Designing a small helical binder for the MTH538 TIR-like domain

This site on the MTH538 TIR-like domain, from Pseudomonadota, mixes greasy helical surfaces with polar loops and several arginines. A binder has to cover the hydrophobic side chains without stranding charged groups away from water. The structures and binding outcomes here all come from computation, and none has been measured.

The target sequence is: MAVVRRKCFISYHHADQREVDQFIRDFDHEADTFIARGLGNEMPGEVVQSSNTDYVMRRIRELYLDNSTVTLLMLGRCTWARRYVDWELQASLRQGETTSANGLLGIKLPSYPDQGGCFPKRFNDNLCGEGQADCYARHIRYPTSTQSLVDAIEAAFERRQTHAQLIVNPRGRMHNNRQC

The starting design, a 69-residue minibinder, is: NEETFFEKLERILKKYGLDKLDDEEGNKMSEEEAERNIELFKKELQEEFGIDEDDAEILFNFAIRMFAR

Computed backbone of the complex, before any changes:
């Protein structure tokens, strides 16, 4: 049985929570591969209750920076309009002296419209436009098999190393949600 | 009787208006005002927690994840 083996951060709009929960049930067989937003999934109670800055910062680095190498953008009806999704994408694509960008893969949720759908602008900046032979990100329809998801995640992971020069991330942060 | 780390973080995030996620109130801030408030937030994190700028950036991105609705 194919198993997703890269730890993935999941970026999504909270309105899509039910579909994202179903995605995790469908594909995260080890229950620790996908890292969703929020305290309940990643942060132990003793960290939440601590006032010790050095300890909490160490735990944040362990859980945030060292814990994923691919970002899965879950694309629903209004994902394009949410500023915190944009901010999560910007953080995922940041490169620095000690940080590599996450691989980036968009996944259309079942509710993503068949017609007239929109993607977040920063995600579009990293897709292949007309006449471009290659680009940093890809998107897929909702997977019908674990193997197809595994293949897409592995390709995104590999692009972290082979396509880093194609990352496009100069766009300023989206500061206001858009009307969807 | 002392605030936890995350209680302090949330209080400072609210002080700069960065906690409004998915409602109409999130649309009040100009692009310039938002960027200034993010920079002030990060500077206050450095002072409050005794951390450097790189750690403040990490903490800012984490705060967005933690307090997103």

Each step mutates the running best and is compared with it on predicted binding. Mutated residues always belong to the binder, and the partners they contact belong to the target.

Step 1 is D22G + N27E. Asp22, in a loop, packs on target His14 and holds Arg82 through a salt bridge and a backbone hydrogen bond, while Asn27, in helix 2, contacts Asn176 and hydrogen-bonds to the Asn177 backbone. The variant ranks about level, so the starting design stays. Gly22 only grazes target Arg83 and Tyr84, and Glu27 finds no steady partner. These polar contacts may be worth little, perhaps because water competes for them.

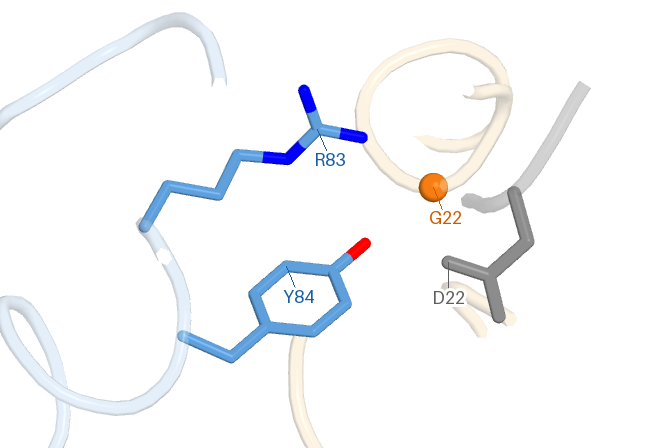
D22G near target Arg83 and Tyr84, with the old side chain in gray, the new one in orange and target residues in blue. Throughout, dashed lines are the polar contacts of just the one model drawn; the description keeps to bonds found in a majority of the models.

Step 2, I51Y + R69Y, changes loop residues with only faint contacts: Ile51 with target Thr53 and Met57, and Arg69 with His14 and Arg37. It ranks far lower and is dropped. No reliable pose emerges, so contacts cannot explain the loss or say which tyrosine is responsible.

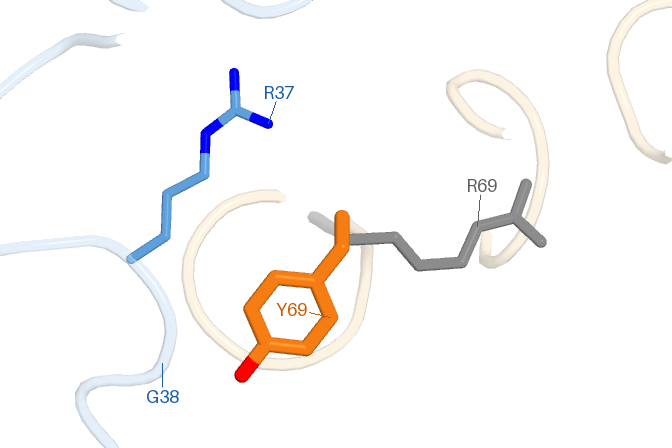
R69Y with target Arg37 and Gly38.

Step 3 pairs K20A + R69H. Loop residue Lys20 hydrogen-bonds to target Tyr84 through its backbone, and Arg69 has the same faint contacts. The ranking hardly moves, and neither mutation is kept. Ala20 retains the bond, which needs no lysine side chain, and His69 makes no lasting contact.

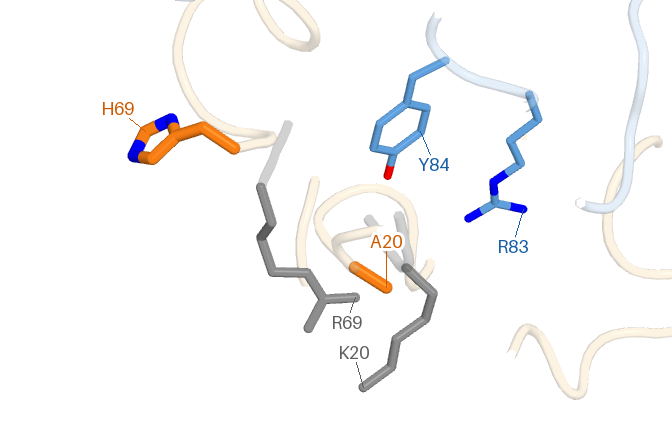
K20A + R69H, with target Arg83 and Tyr84.

In step 4, L21T + F62K, the starting points are a loop backbone bond from Leu21 to target Asn177 and the packing of Phe62, in helix 4, on Met43 and Ile60. This pair ranks lower and is discarded. Thr21 keeps its bond and adds target Arg82 and Tyr84, while Lys62 trades the packing for a salt bridge with target Glu42. An ion pair is probably poor payment for uncovering a greasy patch, though the mutations are not tested separately.

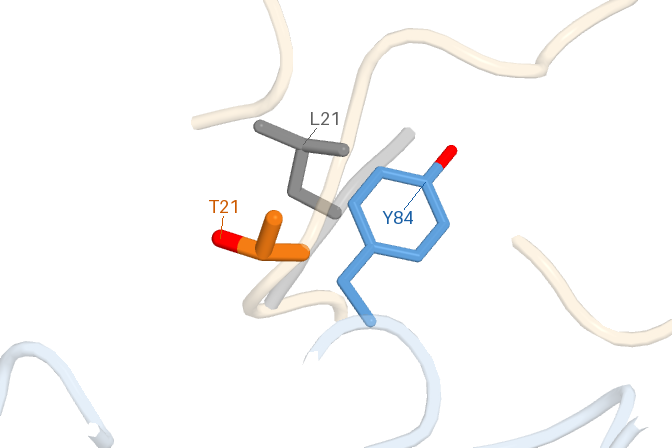
L21T beside target Tyr84.

Step 5 tries I38V + R69G. Ile38, in helix 3, rests on target Trp87 and Arg173, and Arg69 only brushes the surface. The result is a near tie, leaving the start in place. Val38 loses Arg173 but still covers Trp87, which may be the contact that counts. The arginine at binder position 69 again looks dispensable.

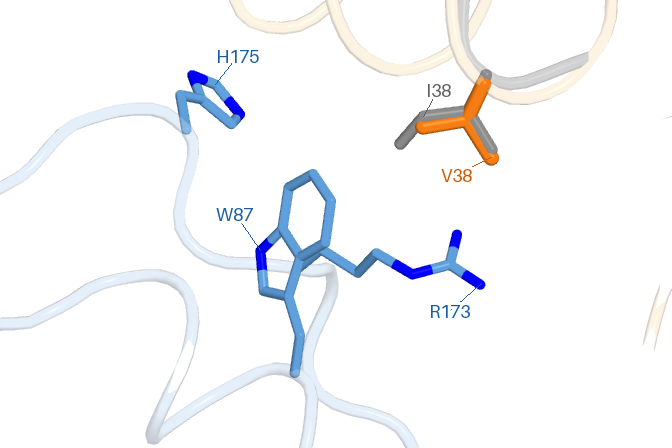
I38V with target Trp87, Arg173 and His175.

Step 6 is K20G + G26A. Lys20 has its backbone bond to target Tyr84, and Gly26, in helix 2, lies lightly against Arg83. The design ranks higher and becomes the running best. Gly20 loses the bond, and Ala26 just reaches target Arg83 and Asn176. The larger changes are nearby: binder Leu18 now packs on Trp87, and binder Asp23 engages Arg83 and Asn177 as Asp22 loses its bonds to Arg82. A more flexible loop next to a firmer helix plausibly lets this segment settle differently.

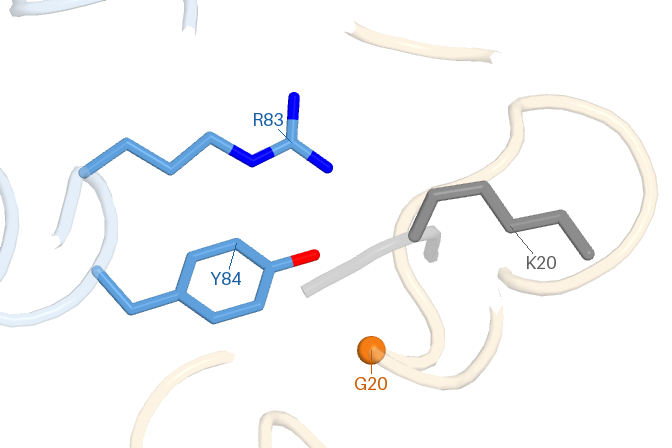
K20G near target Arg83 and Tyr84.

Step 7, E31K + F49M, alters helix 3, where Glu31 packs on target His175 and Phe49 on Thr53. It ranks lower, and both are set aside. Lys31 still meets His175, but Met49 scarcely reaches Thr53, and binder Asp23 loses its bridge to Arg83. Either thinner packing or a positive charge near the target's arginines could be responsible.

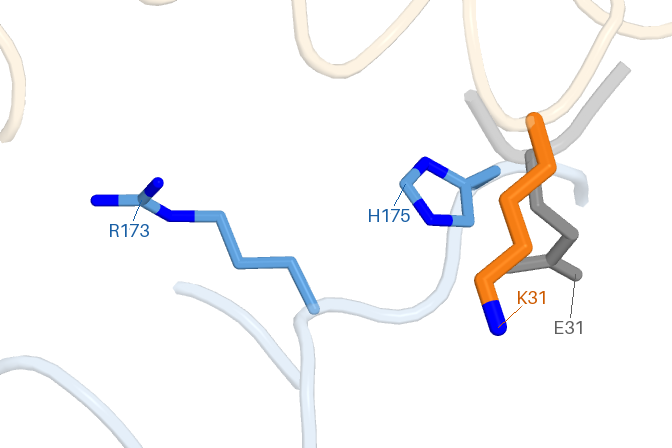
E31K with target Arg173 and His175.

Step 8 combines N27S + K42L. Asn27 bonds to the backbone of target Asn177, and Lys42, in helix 3, sits close to the like charge of Arg173. The combination ranks higher and is carried forward. Ser27 and Leu42 make only glancing contacts, with target Asn176 and Arg173 respectively. Elsewhere, binder Ile38 gains His175, and binder Asp54 and Glu57 engage Arg94. Relief of charge repulsion is an attractive explanation, although the serine may contribute.

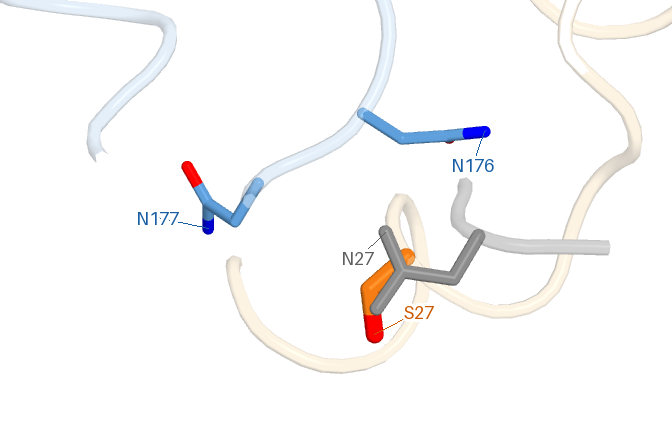
N27S beside target Asn176 and Asn177.

Step 9 is E2K + N61L. Glu2, in the opening loop, grazes target Ser51, and Asn61, in helix 4, packs on Ala91. The variant ranks lower and is not kept. Lys2 packs on Ser51, and Leu61 spreads over target Leu65, Glu88 and Ala91, but binder Phe60 loses Arg173 and binder Arg65 loses its bonds to Gly38 and Tyr64. The leucine may shift helix 4 or crowd the Glu88 carboxylate.

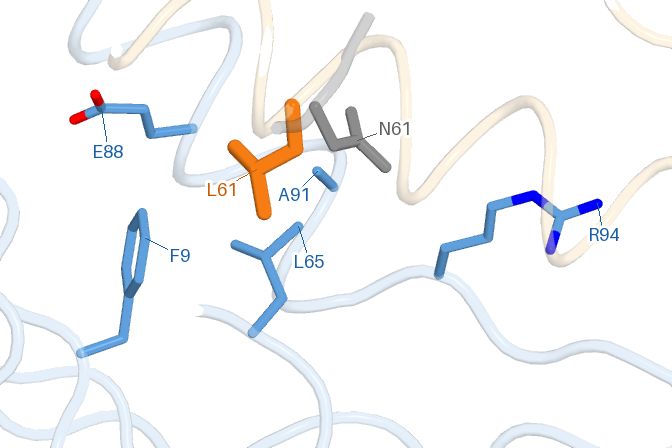
N61L among target Phe9, Leu65, Glu88, Ala91 and Arg94.

In step 10, A26G + A34L, Ala26 starts out just touching target Asn176, and Ala34, in helix 3, packs on His175. This ranks lower, so both alanines stay. Gly26 grazes target Arg83 and Leu34 still meets His175, while binder Ile38 loses His175 and binder Ile58 loses Met57 and Arg61. The leucine could be too large a spacer, or the glycine could loosen helix 2.

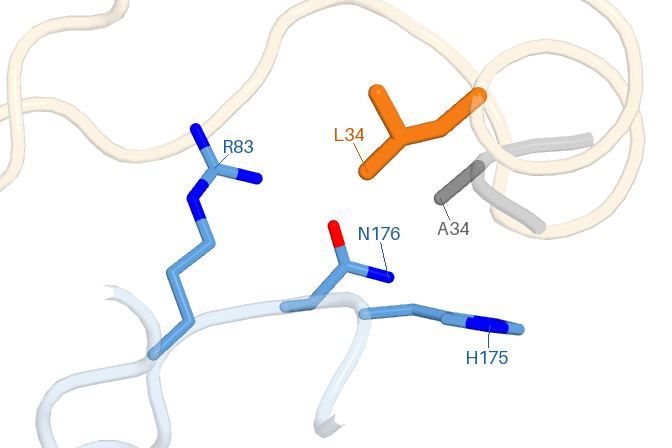
A34L with target Arg83, His175 and Asn176.

Step 11 tests E2K + E35R. Glu2 has its light contact with target Ser51, and Glu35, in helix 3, now packs on His175. The pair ranks higher and is the new running best. Lys2 packs on and hydrogen-bonds to Ser51, and Arg35 keeps His175. Binder Glu31 gains a bond to His175, Arg65 one to Asn67, and Met66 packs on Leu39, although the step 8 contacts with Arg94 go. Since E2K also appears in step 9, its partner mutation seems to matter, but neither change is isolated.

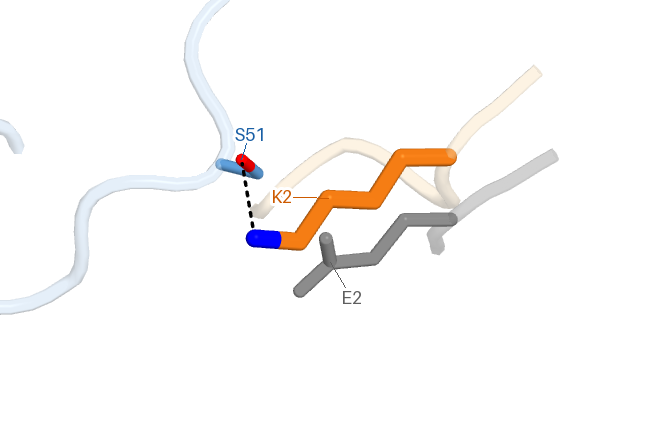
E2K beside target Ser51.

Step 12 is F5L + E57M. Phe5, in helix 1, covers target Thr53, Val56, Met57 and Ile60, and Glu57, in helix 4, forms a salt bridge with Arg173. The design ranks far lower and is dropped. Leu5 keeps a backbone bond to target Ser50 but falls short of Met57 and Ile60, and the new methionine cannot pair with Arg173. Losing hydrophobic cover and a charge partner together probably explains the size of the drop.

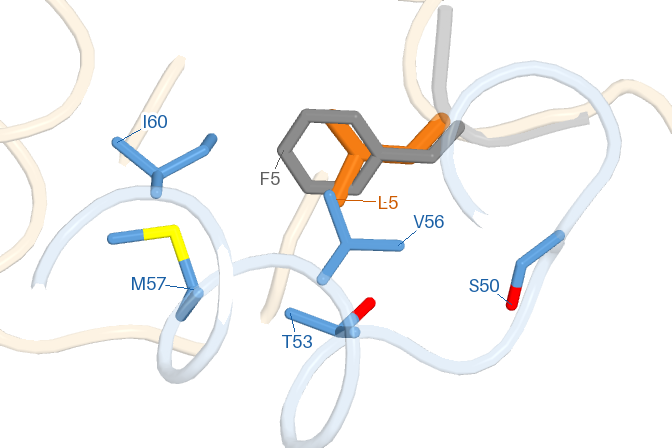
F5L with target Ser50, Thr53, Val56, Met57 and Ile60.

Step 13, E57D + I64M, changes the Glu57 that pairs with target Arg173 and the helix 4 Ile64 that packs on Trp87 and Glu88. It ranks roughly the same, and the running best stands. Asp57 bridges both target Arg94 and Arg173, and Met64 lies on Tyr84 and Trp87. Each apparently preserves the chemistry its position needs.

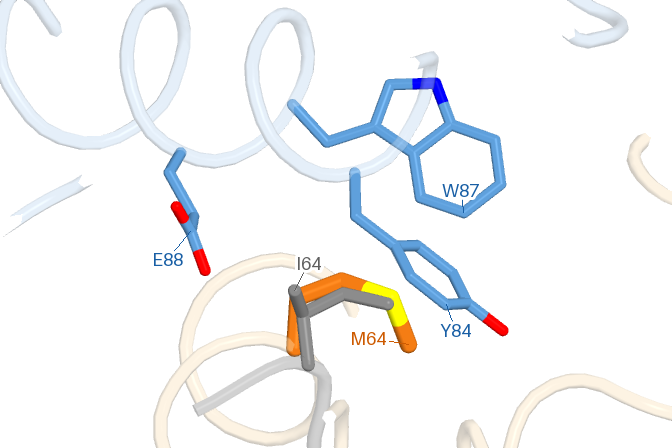
I64M with target Tyr84, Trp87 and Glu88.

Step 14 makes K2R + F62L. Lys2 bonds to target Ser51, and Phe62 now packs on Leu39, Met43, Ile60 and Tyr64. The ranking is essentially unchanged, so neither is adopted. Arg2 keeps the bond, and Leu62 holds all of the patch except Met43. Set against step 4, this suggests that binder position 62 needs a hydrophobic side chain, though not necessarily a ring.

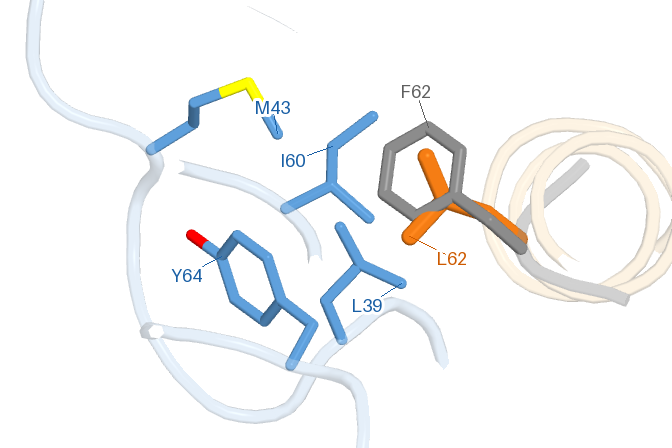
F62L among target Leu39, Met43, Ile60 and Tyr64.

Step 15 is L18F + R35E. Loop residue Leu18 packs on target Trp87, and Arg35 on His175. The variant ranks lower and is left behind. Both replacements keep those partners, but binder Lys2 lets go of Ser51 and Phe62 loses Leu39. The local contacts offer no explanation, though the result fits a benefit from Arg35, a cost of bulk at position 18, or both.

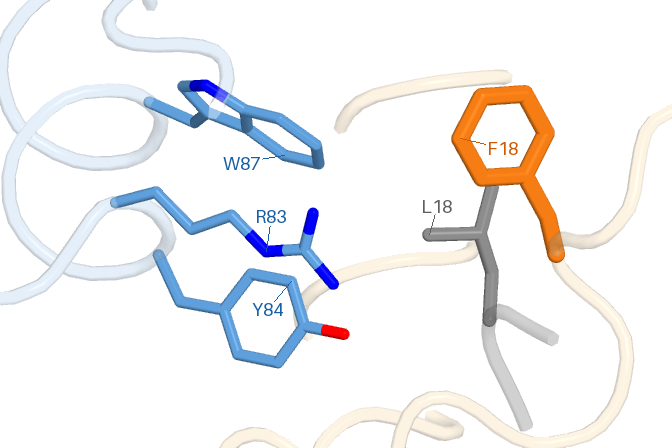
L18F with target Arg83, Tyr84 and Trp87.

Step 16, F5M + L18Y, replaces Phe5 on the target's Thr53 to Ile60 stretch and Leu18 on Trp87. It ranks lower and is not retained. Met5 reaches target Met57 but misses Ile60, as the leucine did, and Tyr18 remains on Trp87. Reduced reach at position 5 is a likely cost, and a ring at 18 again shows no sign of helping.

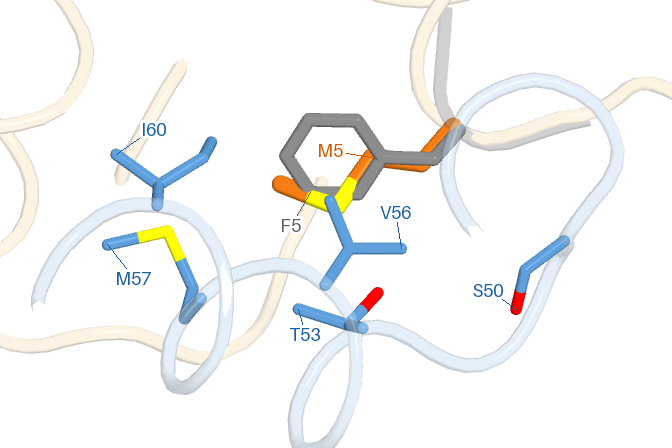
F5M with target Ser50, Thr53, Val56, Met57 and Ile60.

Step 17 is E3L + F6A. Glu3, in the opening loop, skims target Ser51, while Phe6, in helix 1, packs on Met43, Val47, Val48, Val56 and Ile60. The pair ranks lower and is discarded. Leu3 stays peripheral and Ala6 keeps only Val48, while binder Phe5 loses Ile60 and Lys2 loses Ser51. Removing the ring probably leaves a hollow and unsettles the neighboring residues.

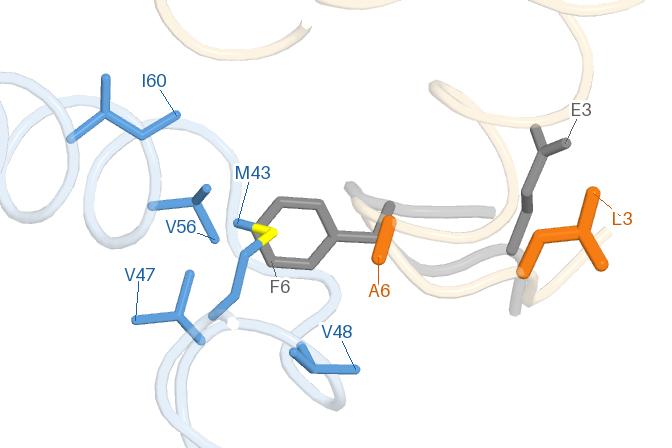
F6A + E3L, with target Met43, Val47, Val48, Val56 and Ile60.

The overall best is the step 11 design, carrying E2K + K20G + G26A + N27S + E35R + K42L. It ranks far higher than the start in predicted binding, and its interface is modelled with confidence.

Its sequence is: NKETFFEKLERILKKYGLDGLDDEEASKMSEEEARRNIELFLKELQEEFGIDEDDAEILFNFAIRMFAR

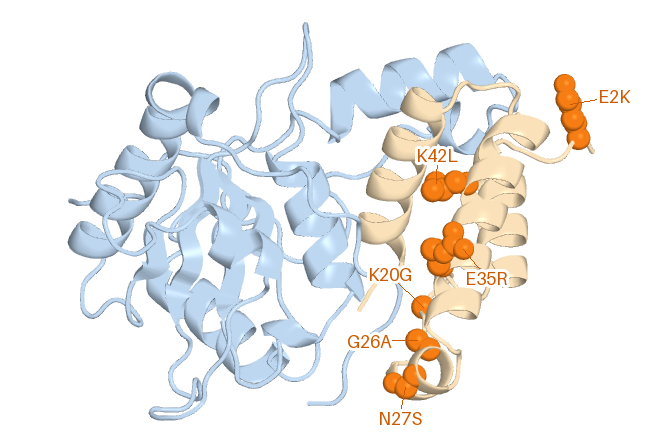
The final complex, with the target in pale blue, the binder in pale orange and side chains that differ from the start as orange spheres.

Because the mutations come in pairs, preferences at single positions remain inferences. The predictions favor large hydrophobic side chains over the target patch formed by Met43, Val47, Val48, Val56, Met57 and Ile60: phenylalanine at binder positions 5 and 6, and phenylalanine or leucine at 62. Target Trp87 is well served by aliphatic residues, with leucine at binder position 18, isoleucine or valine at 38, and isoleucine or methionine at 64, alongside binder Phe60.

Near target Arg173, the predictions favor an acid at binder position 57 and a neutral residue at 42. Target His175 is met by binder Glu31, a small Ala34 and Arg35, and target Ser51 by lysine or arginine at position 2. Glycine at 20 with alanine at 26 suits the loop and short helix. The changes to avoid are those found in lower-ranking designs: shrinking Phe5 or Phe6, putting a charge at 62, removing the acid at 57, adding bulk at 18, 34 or 61, and placing tyrosines at 51 and 69 together.